# Nanobody edits against a Pseudomonas DUF6966 protein

The target was a DUF6966 domain-containing protein from Pseudomonas.

Target sequence: MTFDVENSRAIRDVASQMIILLIDGGAGEWGRTLVLQVRNLDSDPESVASNILSMYSGMGSLNDVVLSKDGKILKKENDNLDDLRERLYQLCL

Starting nanobody (numbered sequentially, not by an antibody scheme): DVQLQASGGGSVQAGGSLRLSCVASQNTISTYSLGWYRQVPGSQRERVALINSRVIYYAGSVEGRFTISRDNAKNSIYLQMNNLKPEDSAVYYCRAFRGRSYWGQGTQVTVSS

Computed backbone of the complex, before any changes:
């Protein structure tokens, strides 16, 4: 696991966009978890990356989140989440 | 890596049915988010259906007509497509996702009026 300034900036950018989607889409618990990780990114980027990867583990994890609001699944937001979620995983490897 | 092999496409008249199959090379699809997507040339691909541990979800345009299912023993994902319409014509891709996405190579569905 290797990190530099560019990789940390990329993680912050992707995670920040995901946080907005998660909070607005009924998955605020995952949004809050990512907020905490982003806060630690400058001081301990390797631990942050490891913690983020662990969020994809297991049934019902970040991997399985589907965004909804008022009982309706949010099509465009879930398409955005799909892309961002895969990019974040790749950045943290 | 997971390799996915999609099949079951073909030509059918409007109102007809097709069943798509997707066989995974890894024997544990139960831990993945699994889906079917479709793409018409020149457009972005569109999620058609998704099944995972939390939800089964369909695009509004196919709800009530399409059914996603899985058979863990056969390591397979299915899409039953009923009452097909010309606008359902596309290349259909299966997807398995857990952090990374793995995609099938696609199977063409053509629905004539």
């Amino acid at each position: 696991m290797t990190f530099d300034v560019e990789n940390s900036r990329a993680i912050r950018d992707v995670a920040s966009q995901m946080i907005i989607l998660l909070i607005d889409g009924g998955a605020g618990e995952w949004g809050r978890t990512l907020v905490l990780q982003v806060r630690n990114l400058d001081s301990d980027p390797e631990s942050v990356a490891s913690n983020i990867l662990s969020m994809y583990s297991g049934m019902g994890s970040l991997n399985d989140v589907v965004l909804s609001k008022d009982g309706k699944i949010l099509k465009k937001e879930n398409d955005n989440l799909d892309d961002l979620r895969e990019r974040l995983y790749q950045l943290c490897l | 890596d997971v390799q996915l092999q999609a099949s079951g496409g073909g030509s059918v008249q409007a109102g007809g049915s097709l069943r798509l199959s997707c066989v995974a090379s890894q024997n544990t699809i139960s831990t993945y988010s699994l889906g079917w997507y479709r793409q018409v040339p020149g457009s972005q691909r569109e999620r058609v259906a998704l099944i995972n541990s939390r939800v089964i979800y369909y695009a509004g345009s196919v709800e009530g007509r399409f059914t996603i299912s899985r058979d863990n023993a056969k390591n397979s994902i299915y899409l039953q497509m009923n009452n097909l319409k010309p606008e359902d014509s596309a290349v259909y891709y299966c997807r398995a996702f857990r952090g990374r996405s793995y995609w099938g190579q696609g199977t063409q569905v053509t629905v004539s009026s």

Every structure and every effect on binding reported here was computed, not measured.

## Step 1: R100T

R100T, in the binder's CDR3, was predicted to be very harmful. The arginine had rested against target Y89, whereas the threonine variant could not be placed reliably on the target. A short side chain that branches close to the backbone may have been unable to reach the tyrosine ring.

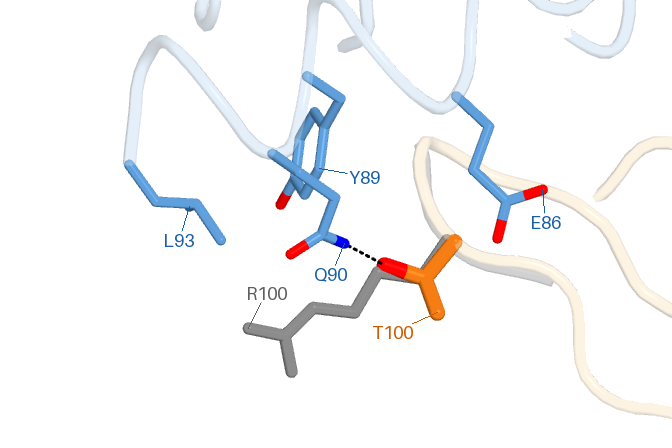
Binder edit R100T, with the old side chain in gray, the new one in orange and target E86, Y89, Q90 and L93 in blue. The close-ups each come from a single predicted structure, whose polar contacts are dashed; some don't hold up in repeat predictions, and the text doesn't count them.

## Step 2: R98T

Also in CDR3, R98T was predicted to be strongly harmful. Binder R98 had lain against target N63, and without it no dependable complex emerged. Threonine gave up both length and positive charge, either of which could have mattered on this polar surface.

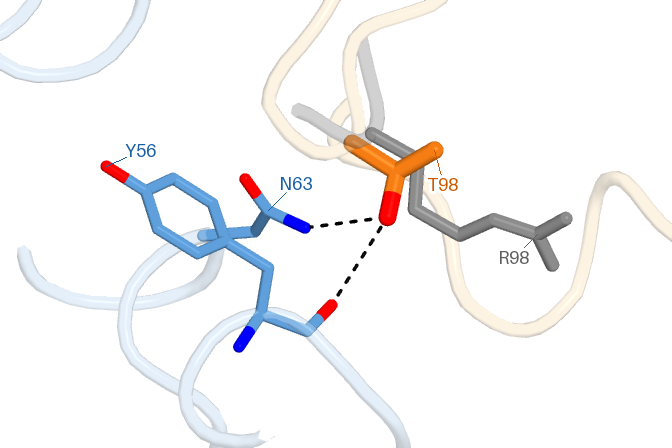
Binder edit R98T beside target Y56 and N63.

## Step 3: R100F

The prediction for R100F in CDR3 was also very harmful. Phenylalanine can in principle stack on a tyrosine such as target Y89, the arginine's partner, but the variant had no convincing binding arrangement. Its rigid ring may have fitted the site poorly.

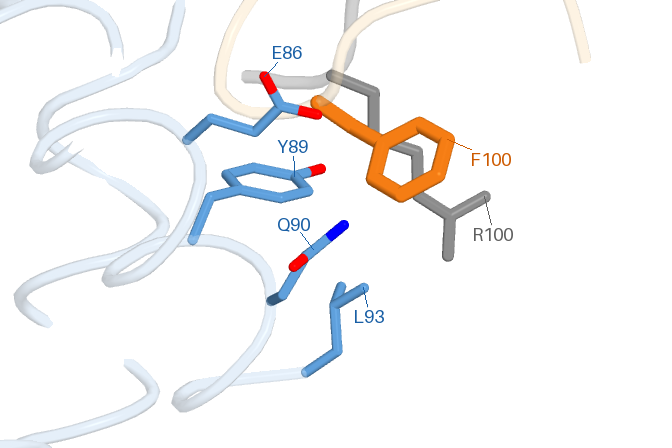
Binder edit R100F with target E86, Y89, Q90 and L93.

## Step 4: S33N

In CDR1, S33N was predicted to be severely harmful. The serine had formed a hydrogen bond with target D64; with asparagine, the binder's placement became uncertain. An amide can also donate hydrogen bonds, so the difficulty probably lay in its greater size or different geometry.

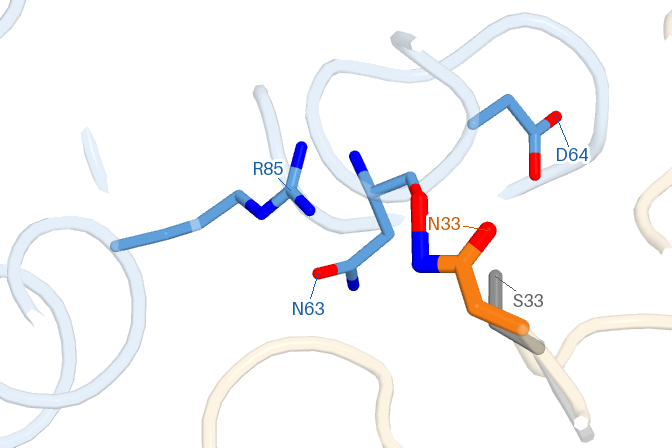
Binder edit S33N near target N63, D64 and R85.

## Step 5: Y57D

Y57D in CDR2 was predicted to be helpful, and this design replaced the starting one as the baseline. Like the tyrosine, the aspartate packed against target I73, but it added a salt bridge to target K75, which also gained a hydrogen bond from the backbone of binder Y58. Framework R47 of the binder lost its salt bridges to target D79 and D82. Placing a negative charge beside the lysine plausibly outweighed that loss.

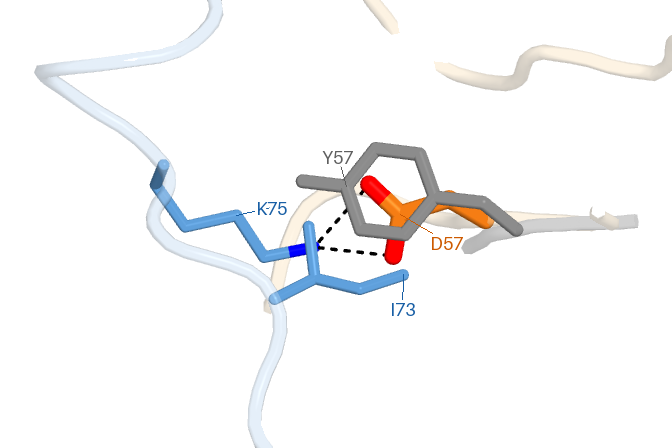
Binder edit Y57D beside target I73 and K75.

## Step 6: T31N

The CDR1 edit T31N was predicted to be helpful and was carried forward with Y57D. The threonine had only grazed target M59, and the asparagine made no consistent target contact, so direct contacts did not explain the gain. Binder R98 acquired a hydrogen bond to the backbone of target Y56, suggesting a possible indirect effect on CDR3.

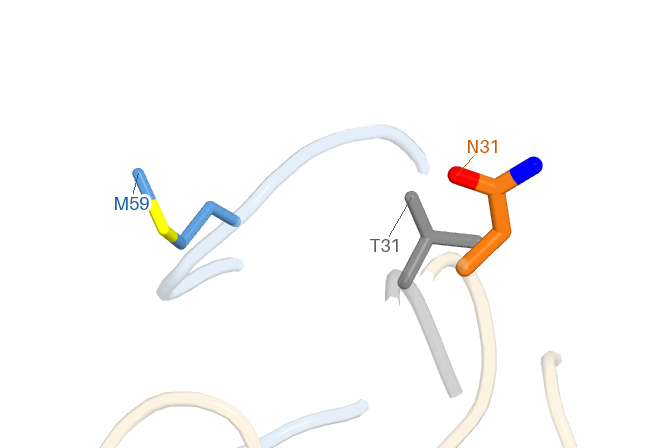
Binder edit T31N with target M59.

## Step 7: R100L

Predicted to be helpful, R100L in CDR3 joined the baseline. In the preceding baseline, the arginine had only brushed target E86, Y89 and L93, whereas leucine settled against Y89 and Q90 on that helix. Longer than threonine and more pliable than phenylalanine, leucine may have offered a better-shaped nonpolar surface. Those two residues were tried before Y57D/T31N, however, so the background could also have contributed.

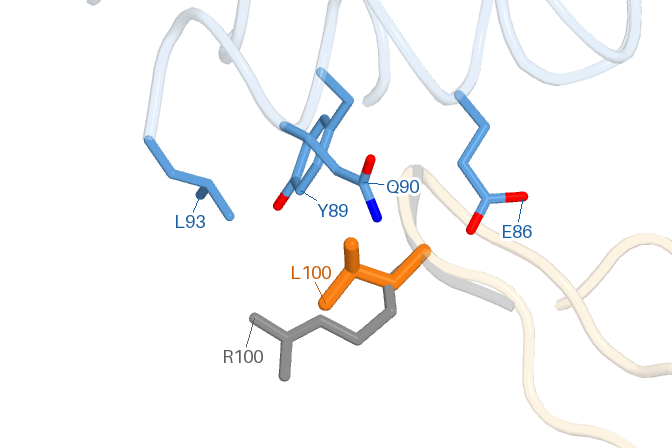
Binder edit R100L with target E86, Y89, Q90 and L93.

## Step 8: V55E

V55E, in CDR2, was predicted to be very harmful relative to the Y57D/T31N/R100L baseline. The binder's valine had made a hydrophobic contact with target V66, and the glutamate variant yielded no trustworthy complex. Pressing a carboxylate against a nonpolar side chain would strip away water without supplying a partner for the charge, a likely source of the penalty.

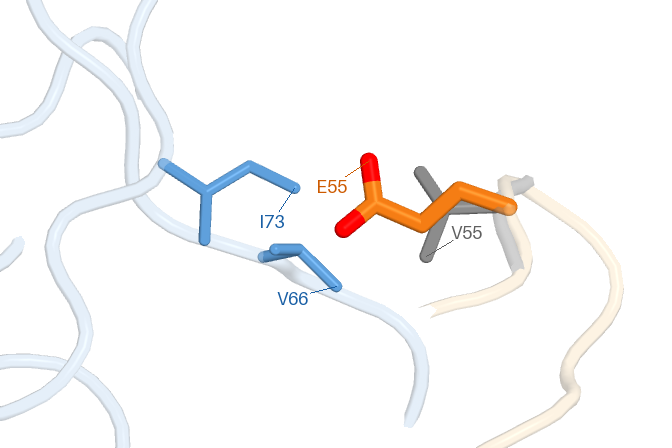
Binder edit V55E near target V66 and I73.

## Step 9: G99Y

A strongly harmful effect was predicted for G99Y in CDR3. The glycine backbone had hydrogen-bonded to target N63, but with tyrosine the binder found no well-defined position. The ring may have crowded the interface, or the loop may have needed a backbone shape that glycine adopts most easily.

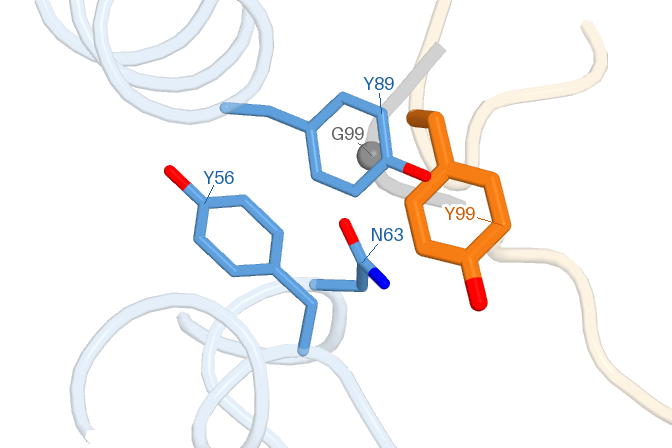
Binder edit G99Y with target Y56, N63 and Y89.

## Step 10: L50W

At the start of CDR2, L50W was predicted to be very harmful. Tryptophan packed against target V66, which leucine had scarcely reached, and binder S33, Y37 and R47 gained polar contacts. However, binder S53 and R54 lost their contacts with target G60, and binder R98 lost its bond to the backbone of target Y56. The bulky ring may have shifted the loops away from interactions worth more than those it added.

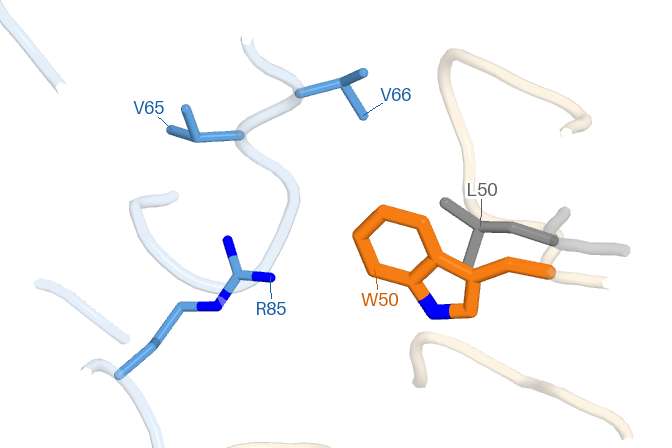
Binder edit L50W near target V65, V66 and R85.

## Step 11: R98S

R98S in CDR3 was predicted to be severely harmful. In the baseline, the arginine hydrogen-bonded to target S61 and the backbones of target Y56 and G58, lay against target N63 and formed a salt bridge with target D64. Serine offered only a hydrogen bond to N63.

Binder S33 and R54 also lost contacts with target D64 and G60, respectively. New packing of binder F97 against target R85 and E86 apparently could not replace the arginine's reach and charge.

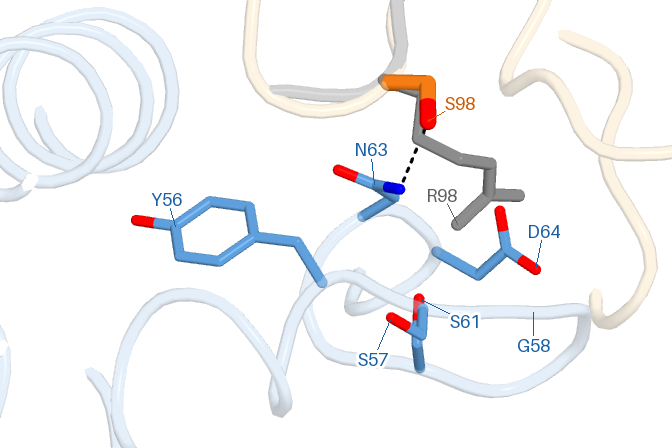
Binder edit R98S with target Y56, S57, G58, S61, N63 and D64.

## Step 12: R98Y

At the same position, R98Y was predicted to be harmful, though less so than serine. The tyrosine lay against target Y56 and S57 and hydrogen-bonded to the latter, while binder F97 again gained packing against target R85 and E86. A large side chain seemed to compensate in part, but a neutral ring could not reproduce the arginine's hydrogen-bond network or its salt bridge to target D64.

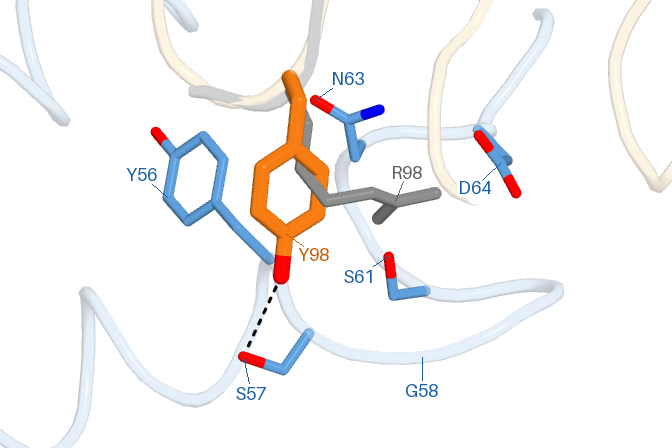
Binder edit R98Y with target Y56, S57, G58, S61, N63 and D64.

## Step 13: G99T

The CDR3 edit G99T was predicted to be very harmful. Whereas the glycine backbone had bonded to target N63, the threonine variant gave no reliable arrangement to inspect. That both a modest side chain and a large one fared badly suggested a need for glycine's flexibility or minimal size.

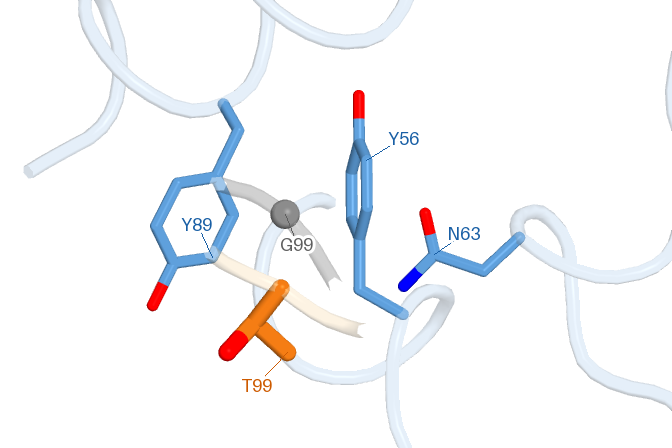
Binder edit G99T near target Y56, N63 and Y89.

## Step 14: R54V

R54V in CDR2 was predicted to be harmless but brought no clear gain, so the baseline kept arginine. That residue had packed against target G60 and D64, which valine only skimmed. Despite lying near an aspartate, the arginine had formed no salt bridge, which may explain why it was dispensable.

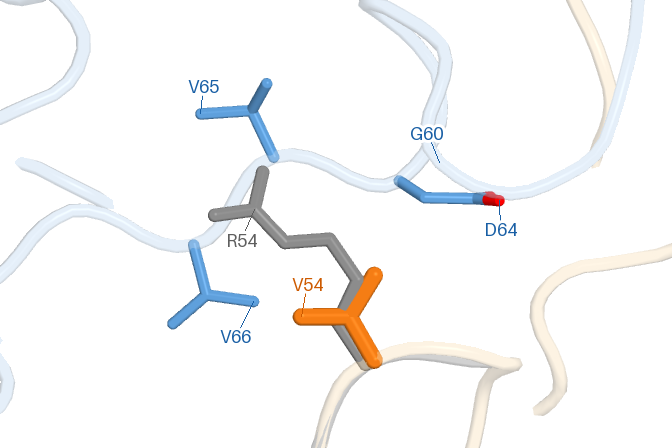
Binder edit R54V with target G60, D64, V65 and V66.

## Step 15: N52Q

For N52Q in CDR2, the predicted effect was strongly harmful. Asparagine had rested on target D64 and hydrogen-bonded to its backbone. Glutamine bonded instead to the backbone of target N63 and packed against target D64 and V66. Although some contacts appeared elsewhere, binder S33 lost its bond to D64, and binder S53 lost its hold on target M59 and G60. One extra methylene appeared sufficient to misalign the surrounding network.

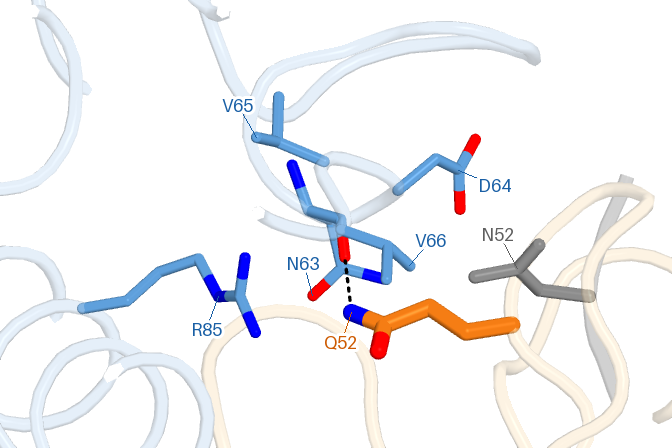
Binder edit N52Q with target N63, D64, V65, V66 and R85.

## Step 16: S33R

S33R in CDR1 was predicted to be very harmful. In place of serine's hydrogen bond to target D64, arginine packed against target N63 and formed a salt bridge with target D82, but also approached the positive charge of target R85. Binder contacts with target G58 and G60 were lost. Repulsion may have contributed, although the result with asparagine pointed to size as a shared problem.

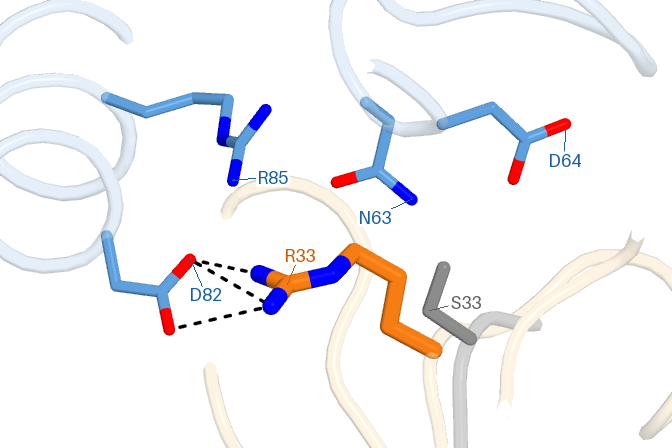
Binder edit S33R near target N63, D64, D82 and R85.

## Final design

The best design carried T31N/Y57D/R100L. It was predicted to bind far better than the starting nanobody, with a confidently modelled interface.

Final sequence: DVQLQASGGGSVQAGGSLRLSCVASQNTISNYSLGWYRQVPGSQRERVALINSRVIDYAGSVEGRFTISRDNAKNSIYLQMNNLKPEDSAVYYCRAFRGLSYWGQGTQVTVSS

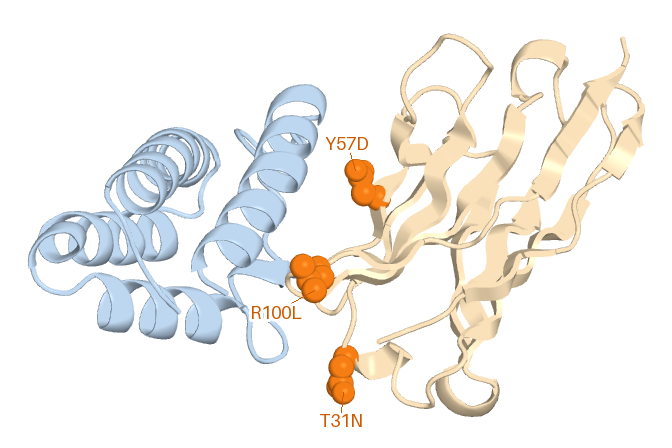
The final complex, with the target in pale blue, the binder in pale orange and the T31N/Y57D/R100L side chains as orange spheres.

## What the target favored in a binder

The predictions favored a precise polar fit around target N63, D64 and the preceding loop. Binder S33, N52 and S53 supplied short hydrogen-bonding side chains, R98 supplied reach and positive charge, and the backbones of F97 and G99 bonded to target N63. Along the target helix spanning D82 to Q90, binder R95 paired with the acidic residues and S101 bonded to target E86, although S53, R95, F97 and S101 were never edited.

Around this center, the predictions preferred moderately sized nonpolar side chains: binder V55 against target V66, and binder L100 against target Y89 and Q90. Aspartate was favored at binder position 57, beside target I73, though its salt bridge to target K75 did not persist in the final model. Asparagine was favored at position 31 without a steady contact, and position 54 tolerated valine.

The predictions argued against enlarging binder S33, L50, N52 or G99, replacing R98, introducing negative charge at V55, or placing threonine or phenylalanine at position 100. New contacts did not compensate when the network around target G60, N63 and D64 was disturbed.